# Design review: an antibody Fv against a winged helix-turn-helix protein

The target is a winged helix-turn-helix domain-containing protein from Bacteroidota.

Target sequence: MSTHQVFKGDEEIALTQKEFALLEYLLRHKNKVCRRQSIIENVWDIHFEYNTGVIDVYMNALRKKLKISKEDDYLQTIRGIGYVARD

Starting Fv, numbered sequentially along each chain: VH: QVQLVQSGAEVKKPGASVKVSCKGSGYTFTDYPIHWVRQAPGQRLEWIGEIDPEDGETKYNQKFKGRVTLTVDISASTAYMELSSLRSEDTAVYYCARQNYELLDAFDIWGQGTLVTVSS VL: DVVMTQSPLSLPVTPGEPASISCRSSQSKSLRIRITYLNWYLQKPGQSPQLLIYGASNRFSGVPDRFSGSGSGTDFTLKISRVEAEDVGVYYCMQATFDSVTFGQGTKVEIK

Co-folded model of the target and the binder:
């Protein structure tokens, strides 16, 4: 049961709990680069050194569900560092 | 007791500024963003902006055209809203409200309101 | 920009009868991704607004169970199963995003 909604325009987008948590974290830090380790700590609640490749899997799923193309800078990869949501 | 207590009513002339305070008590002030909302007589609630006391970041309703400034004094657990270049249509009751993340960003505590009257 | 539209804007009721208030959201031309939360507030005469429902359907602490919220997508409803005299006031829906907050016009509930 979802008590909050994700929209693109007027279209509601269904996300899994983890996909939503990742999107929420990025949008709460809009225009600030979220480092991979910070994302793991805050979205996966893992506070020790960890392989962060799982973030890339979830970012790909998010982009697909949100219908964001590679040419769209809204959810941008900052290579080697992390991710940022842009205005 | 968790509460937000606002400063008293103000009467201003057009072109002046007003600064309304909102003191939080009974909770950790820096854990909750403060929003400002106004209500002109007989009108709907209108969002003005928000400030996060933790880092001082603000977001504003563009309708106010840069006339509003939100600040906090963490040591006093107090948020402030300053509205400049007042016009008669700025006459309203101004509320502060606490945003609660645990309640899906709902405003769970509201101040008592501050009437600001702008008359020539 | 999000626009929140409530209906009816005025709702005279007889005590003991049900009441229903609609709230509809619309987003003009923006393709931006947003996360939204839908909340309901009651402003009793002479008082500050008070939270009734958060997340479309969750009753806030202390809110009587005669109040219920429902809906999804762009259409939401607040229901009062049996209106009491203390329920008079203006009801507002509110949609919050991380960038802005928008209230509906309000629905004035009063005893007829």
């Amino acid at each position: 049961m979802s008590t909050h909604q994700v929209f693109k325009g007027d279209e509601e987008i269904a996300l899994t709990q983890k996909e939503f948590a990742l999107l929420e974290y990025l949008l709460r830090h809009k225009n600030k680069v979220c480092r991979r380790q910070s994302i793991i700590e805050n979205v996966w609640d893992i506070h020790f050194e960890y392989n962060t490749g799982v973030i890339d899997v979830y970012m790909n799923a998010l982009r697909k569900k949100l219908k964001i193309s590679k040419e769209d800078d809204y959810l941008q990869t900052i290579r080697g560092i992390g991710y940022v949501a842009r205005d | 007791q968790v509460q937000l207590v606002q400063s008293g009513a103000e009467v201003k002339k057009p072109g002046a500024s007003v600064k309304v305070s909102c003191k939080g008590s009974g909770y950790t002030f820096t854990d909750y963003p403060i929003h400002w909302v106004r209500q002109a007589p007989g009108q709907r609630l209108e969002w003005i902006g928000e400030i996060d006391p933790e880092d001082g970041e603000t977001k504003y309703n563009q309708k106010f055209k840069g006339r509003v400034t939100l600040t906090v004094d963490i040591s006093a657990s107090t948020a402030y809203m300053e509205l400049s270049s007042l016009r008669s249509e700025d006459t309203a009751v101004y509320y502060c409200a606490r945003q609660n993340y645990e309640l899906l960003d709902a405003f769970d505590i509201w101040g008592q309101g501050t009437l600001v009257t702008v008359s020539s | 920009d999000v626009v929140m539209t409530q209906s009816p804007l005025s709702l005279p009721v007889t005590p003991g009868e049900p009441a229903s208030i609609s709230c509809r959201s619309s987003q003009s031309k923006s393709l931006r991704i947003r996360i939204t939360y839908l909340n309901w507030y009651l402003q009793k005469p002479g008082q500050s607004p008070q939270l009734l429902i958060y997340g479309a359907s969750n009753r806030f602490s202390g809110v009587p169970d005669r109040f219920s919220g429902s809906g999804s997508g762009t259409d939401f409803t607040l229901k009062i199963s049996r209106v009491e005299a203390e329920d008079v006031g203006v009801y507002y829906c509110m949609q919050a995003t991380f960038d802005s907050v928008t209230f509906g016009q309000g629905t004035k509930v009063e005893i007829k």

All structures and binding effects described here are model predictions, not experimental results.

## 1. Light-chain I35F

Predicted binding is weaker with light-chain I35F, so the starting design remains the incumbent. Ile35, in CDR-L1, nestles against the target's helical Phe20, Leu23, Glu24 and Leu27. The variant cannot be placed reliably, possibly because an aromatic ring is too bulky for this largely hydrophobic site.

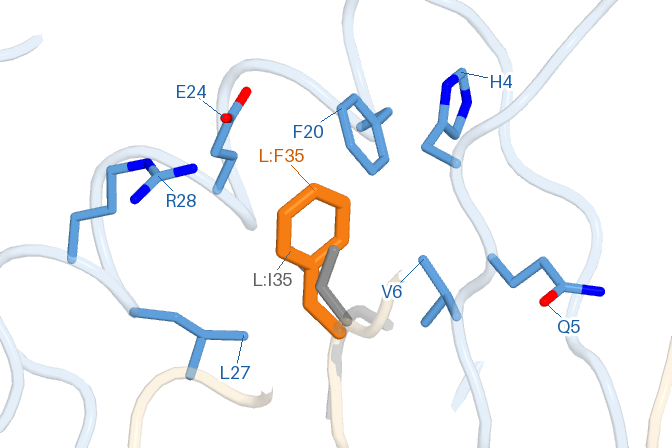
Light-chain I35F near target Phe20, Glu24 and Leu27, with the old side chain gray, the new one orange and target residues blue. Each close-up shows one of several predicted models, with close polar atoms joined by dashes; the text follows the consensus of the predictions, so the two can differ.

## 2. Heavy-chain E57A + light-chain R32Q + F98V

Heavy-chain E57A + light-chain R32Q + F98V weakens predicted binding and is dropped. In the incumbent, Glu57 and Arg32 form salt bridges with target Lys32 and Asp87 respectively, while Phe98 covers target Glu24, Leu27 and Arg28. Lost charges or a smaller hydrophobic side chain could be responsible, but the variant has no dependable pose to inspect.

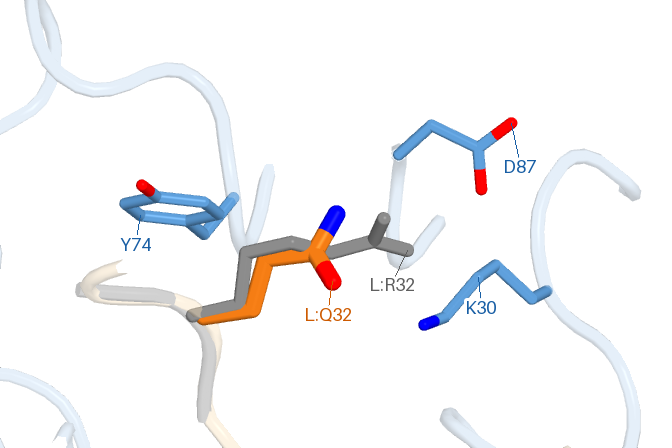
Light-chain R32Q with target Lys30, Tyr74 and Asp87.

## 3. Heavy-chain Y101E

Heavy-chain Y101E gives stronger predicted binding and becomes the incumbent. Tyr101, in CDR-H3, rests against target Arg28. Glutamate keeps that packing and adds a salt bridge, which apparently outweighs its proximity to the negatively charged target Glu24.

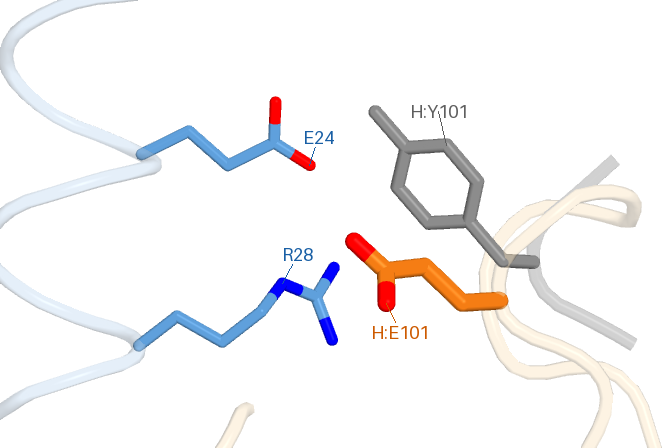
Heavy-chain Y101E beside target Glu24 and Arg28.

## 4. Heavy-chain E101Y + D105W

With heavy-chain E101Y + D105W, predicted binding is weaker and the incumbent stays. Both replaced residues form salt bridges with target Arg28, and without them the pose is uncertain. E101Y reverses the previous gain, so the effect of Trp105 itself is unclear.

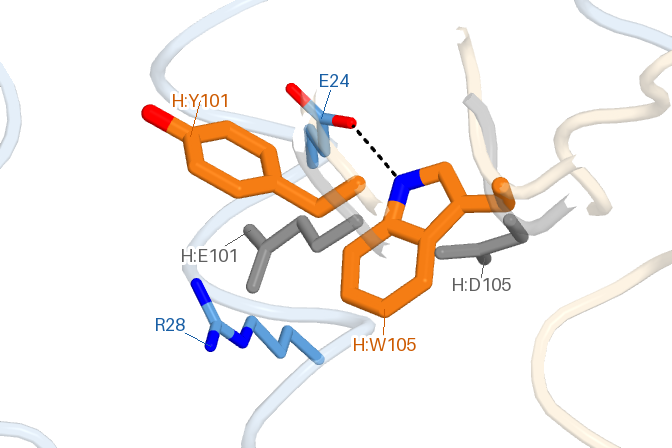
Heavy-chain E101Y + D105W with target Glu24 and Arg28.

## 5. Heavy-chain E101R + light-chain A56I

Heavy-chain E101R + light-chain A56I makes predicted binding much stronger, and both mutations are carried forward. Ala56 in CDR-L2 has no consistent contact, whereas the larger isoleucine reaches Gln5 on a target strand. Arg101 still lies against target Arg28 but trades the salt bridge for a like-charge approach. Elsewhere, light-chain Arg32 is no longer close to the positive target Lys30. The new packing is a plausible source of the gain, although neither mutation is tested alone.

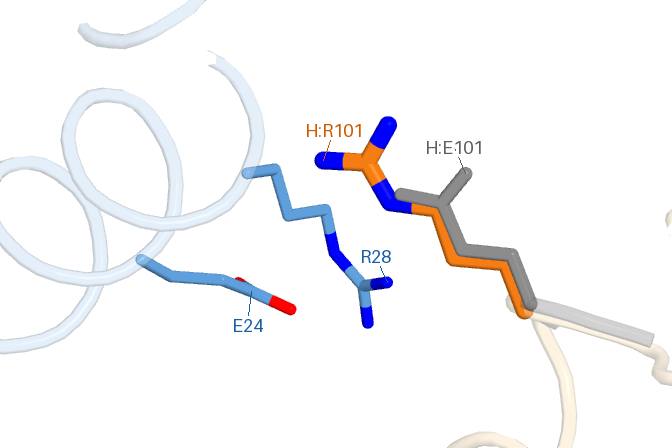
Heavy-chain E101R near target Glu24 and Arg28.

## 6. Light-chain I35T + F98W

Predicted binding is much weaker for light-chain I35T + F98W, which is set aside. Both original side chains contact the helical surface around target Leu27, and the variant finds no reliable placement. Threonine may be too small and polar for this patch, and tryptophan too large, but their effects cannot be separated.

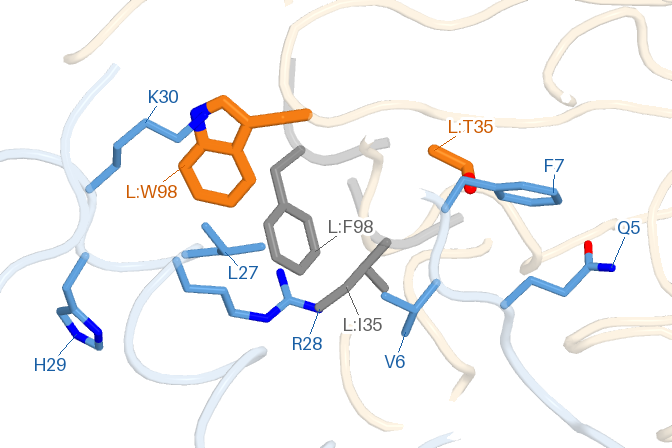
Light-chain I35T + F98W, laid onto the earlier design's pose, with target Phe7, Leu27, Arg28 and Lys30.

## 7. Light-chain R32K

Light-chain R32K leaves predicted binding essentially unchanged, so the incumbent keeps arginine. By now Arg32 only grazes target Phe7, Lys8, Gly9 and Tyr74. Lysine is similarly peripheral, brushing target Asp87 instead of Tyr74, which probably explains why this charge-preserving swap matters little.

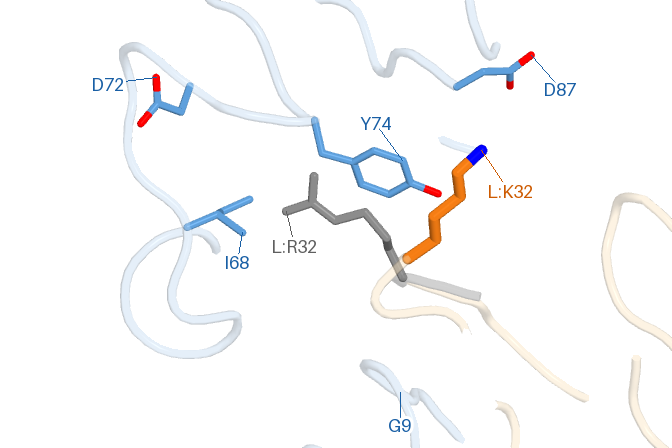
Light-chain R32K with target Gly9, Tyr74 and Asp87.

## 8. Heavy-chain D105W + light-chain R34W + T36H

Heavy-chain D105W + light-chain R34W + T36H yields weaker predicted binding and is not kept. Trp34 and His36 preserve the backbone hydrogen bonds to target Phe7 and Gln5, and histidine adds contact with Gln5. Trp105 packs against target Arg28 and hydrogen-bonds to Glu24, but gives up the Arg28 salt bridge. Heavy-chain Asp55 also loses its bridge to target Lys32, and heavy-chain Arg101 its packing on Arg28. The lost charge pairs may outweigh the additions.

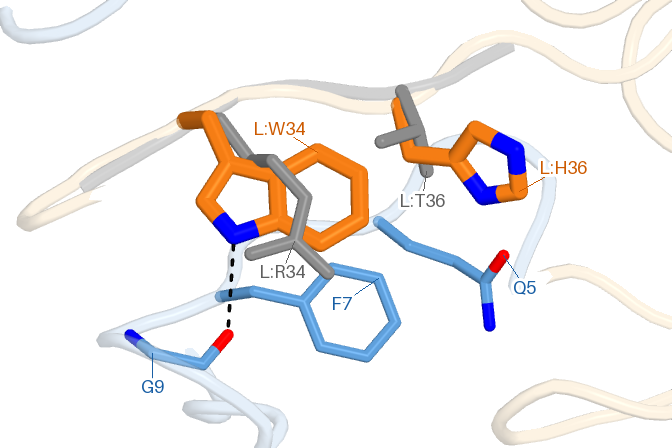
Light-chain R34W + T36H alongside target Gln5, Phe7 and Gly9.

## 9. Light-chain L31F + G55R + F98W

Light-chain L31F + G55R + F98W makes predicted binding much weaker, and the incumbent holds. Leu31 and Gly55 scarcely reach the target, whereas Phe31 makes a backbone hydrogen bond to target Tyr74 and Arg55 pairs with target Glu24. Trp98 leaves target Glu24 and Arg28 for Lys30 and Ala85 through Asp87, keeping Leu27.

The heavy chain shifts too: its Asp52 and Glu54 replace Glu57 at target Lys32, and its Leu104 leaves target Thr3. The new contacts seem to reflect a binder displaced into a less favorable position.

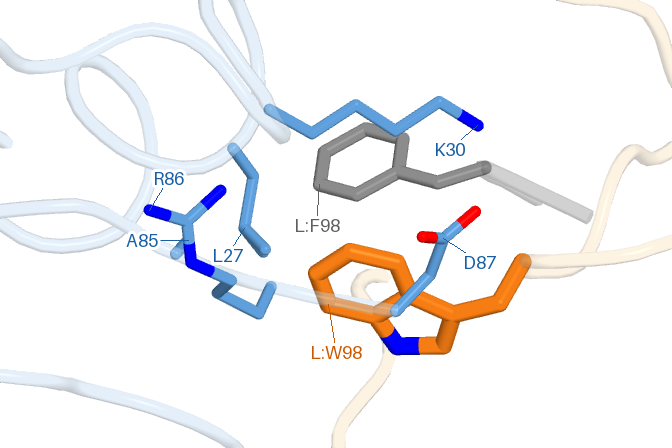
Light-chain F98W, with the old binder laid onto the new pose, near target Leu27, Lys30 and Asp87.

## 10. Heavy-chain L104A + light-chain R32K + T36V

Predicted binding is stronger with heavy-chain L104A + light-chain R32K + T36V, the new incumbent. Ala104 gives up leucine's packing on target Thr3, and Lys32, neutral in trial 7, stays peripheral. Val36, branched like threonine but nonpolar, retains the backbone pairing with target Gln5 and the packing on Phe7.

Light-chain Ile33 gains contact with target Ile68, and light-chain Gly55 and Asn58 gain hydrogen bonds to target Thr3 and Met1, while light-chain Phe98 loses target Glu24. A smaller residue at 104 and a more hydrophobic one at 36 may let the light chain settle better, but neither is isolated.

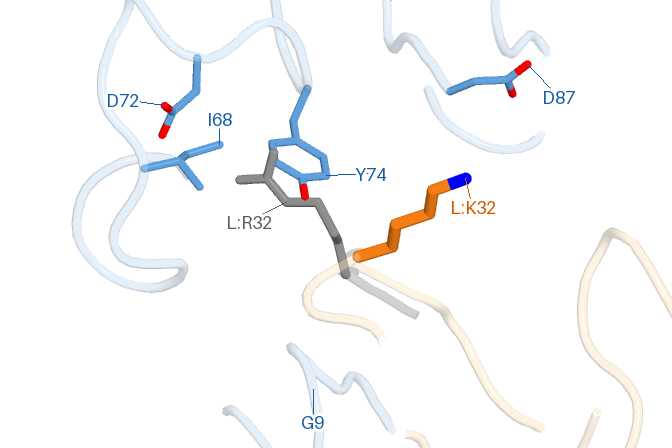
Light-chain R32K near target Gly9, Ile68, Tyr74 and Asp87.

## 11. Light-chain L31G + F98L

Light-chain L31G + F98L has little effect on predicted binding and is not adopted. Position 31 only skims the target before and after. Leu98 retains phenylalanine's packing on target Leu27 and Arg28, suggesting that an aromatic ring is dispensable. The hydrogen bonds to target Thr3 and Met1 disappear without evident cost.

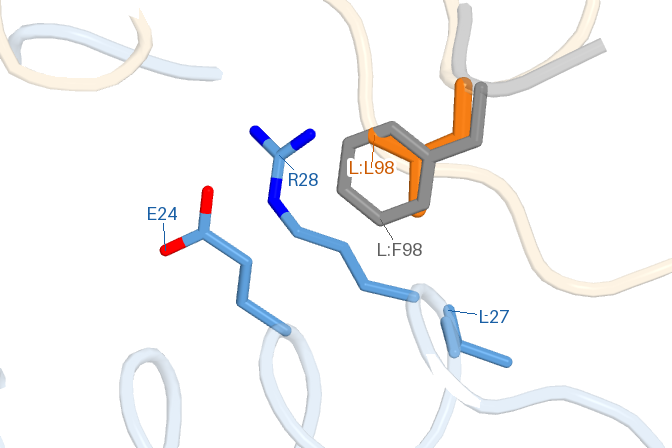
Light-chain F98L with target Glu24, Leu27 and Arg28.

## 12. Heavy-chain R101E + light-chain F98L

Predicted binding stays about level with heavy-chain R101E + light-chain F98L, leaving the incumbent in place. Glu101 restores the salt bridge to target Arg28 and Leu98 again covers target Leu27 and Arg28, while the hydrogen bond to target Met1 is lost. Either charge appears acceptable at 101, which points indirectly to light-chain Ile56 for the gain in trial 5.

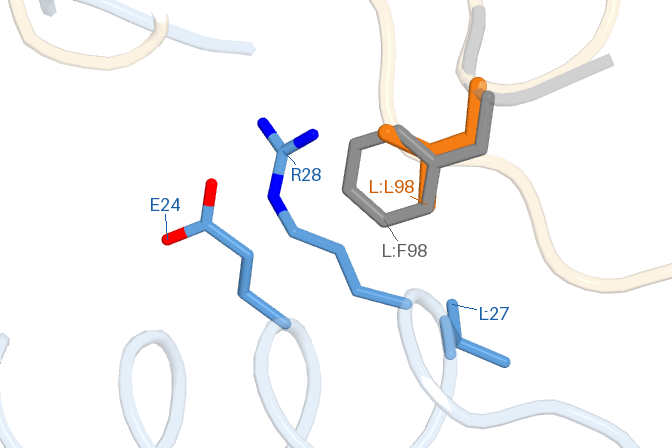
Light-chain F98L beside target Glu24, Leu27 and Arg28.

## 13. Heavy-chain R101E + light-chain F98P

Heavy-chain R101E + light-chain F98P gives much weaker predicted binding and is discarded. Glu101 again pairs with target Arg28, but Pro98 makes only glancing contact with target Leu27. The hydrogen bonds to target Thr3 and Met1 are lost, and extra packing by light-chain Tyr37 does not compensate. Only position 98 differs from trial 12, which implicates proline, probably through lost packing or a constrained CDR-L3 backbone.

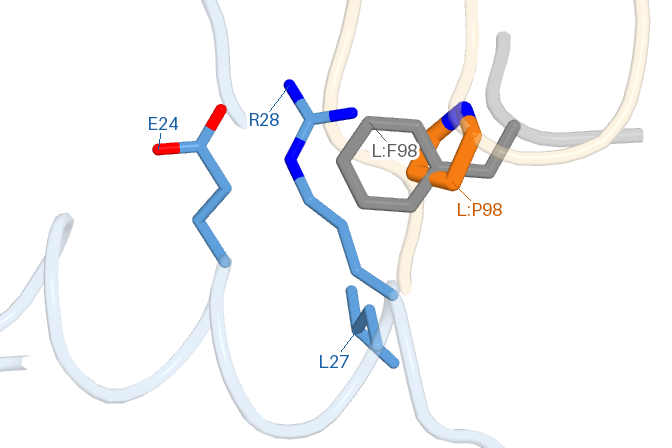
Light-chain F98P near target Glu24, Leu27 and Arg28.

## 14. Light-chain Y37S + S57G

After light-chain Y37S + S57G, predicted binding is comparable and the incumbent is retained. Ser37 loses tyrosine's packing on target His4 and its hydrogen bond to Glu24, while position 57 remains marginal. The trial 10 gains at target Ile68, Thr3 and Met1 also go. In possible compensation, heavy-chain Asp105 and light-chain Ile35 engage target His4, and light-chain Phe98 regains target Glu24.

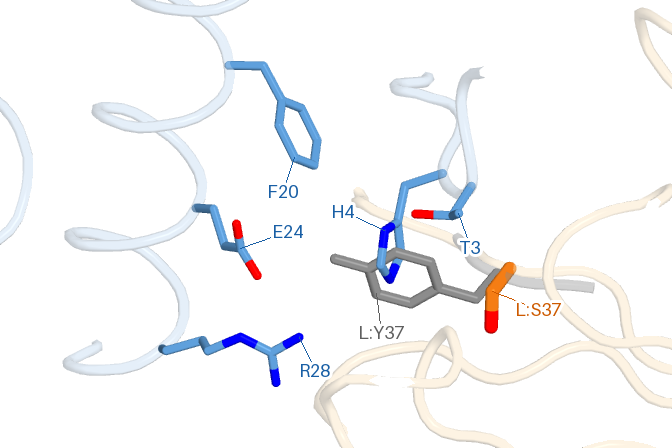
Light-chain Y37S with target Thr3, His4, Phe20 and Glu24.

## 15. Light-chain G55Y + F98W

Light-chain G55Y + F98W leaves predicted binding much weaker, and neither mutation is kept. Tyr55 replaces glycine's backbone bond to target Thr3 with hydrogen bonds to the Thr3 backbone and His4, but Trp98 has no stable contact. Light-chain Ile33, Tyr37 and Gly73 lose target Ile68, His4 and Glu12 respectively. Added bulk at either position may unseat the light chain.

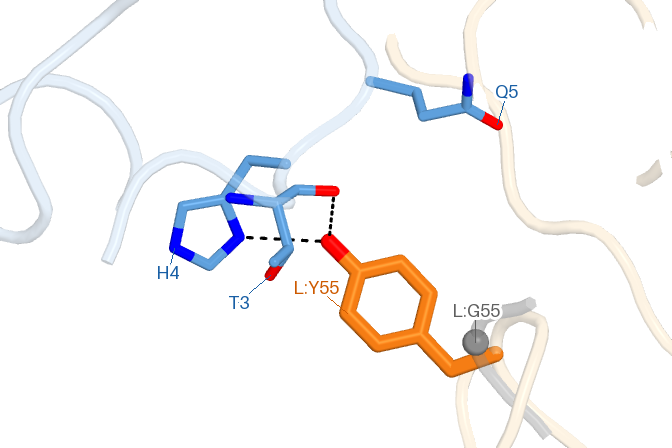
Light-chain G55Y beside target Thr3, His4 and Gln5.

## The best design and what the target wants

The trial 10 design is the overall best, with a confidently modelled interface and much stronger predicted binding than the start. It carries heavy-chain Y101R + L104A and light-chain R32K + T36V + A56I.

Final Fv: VH: QVQLVQSGAEVKKPGASVKVSCKGSGYTFTDYPIHWVRQAPGQRLEWIGEIDPEDGETKYNQKFKGRVTLTVDISASTAYMELSSLRSEDTAVYYCARQNRELADAFDIWGQGTLVTVSS VL: DVVMTQSPLSLPVTPGEPASISCRSSQSKSLKIRIVYLNWYLQKPGQSPQLLIYGISNRFSGVPDRFSGSGSGTDFTLKISRVEAEDVGVYYCMQATFDSVTFGQGTKVEIK

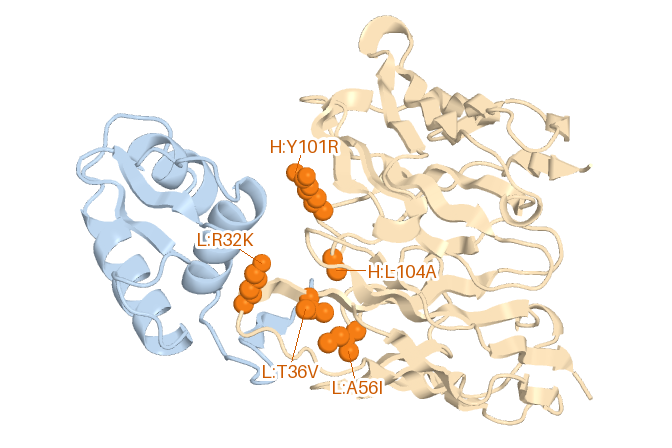
The final complex, with the target pale blue, the binder pale orange and side chains that differ from the start as orange spheres.

The predictions favor an interface carried largely by the light chain. Its positions 34 and 36 pair backbone to backbone with target Phe7 and Gln5, Ile33 packs by target Leu23, Leu66 and Ile68, and Ile35 fills the helical patch from target Phe20 to Leu27. Light-chain 98 suits phenylalanine or leucine against target Leu27 and Arg28. Hydrophobic light-chain Val36 and Ile56 both belong to favored combinations, while light-chain 31, 32, 37 and 57 tolerate some substitution.

On the heavy chain, the predictions favor retaining acidic residues at 55 and 57 for target Lys32 and at 105 for target Arg28, with glutamate or arginine at 101.

They disfavor phenylalanine at light-chain 35 and proline at light-chain 98. Threonine at light-chain 35, large residues at light-chain 55, and tryptophan at light-chain 98 or heavy-chain 105 also warrant caution, though that evidence comes only from combined mutations.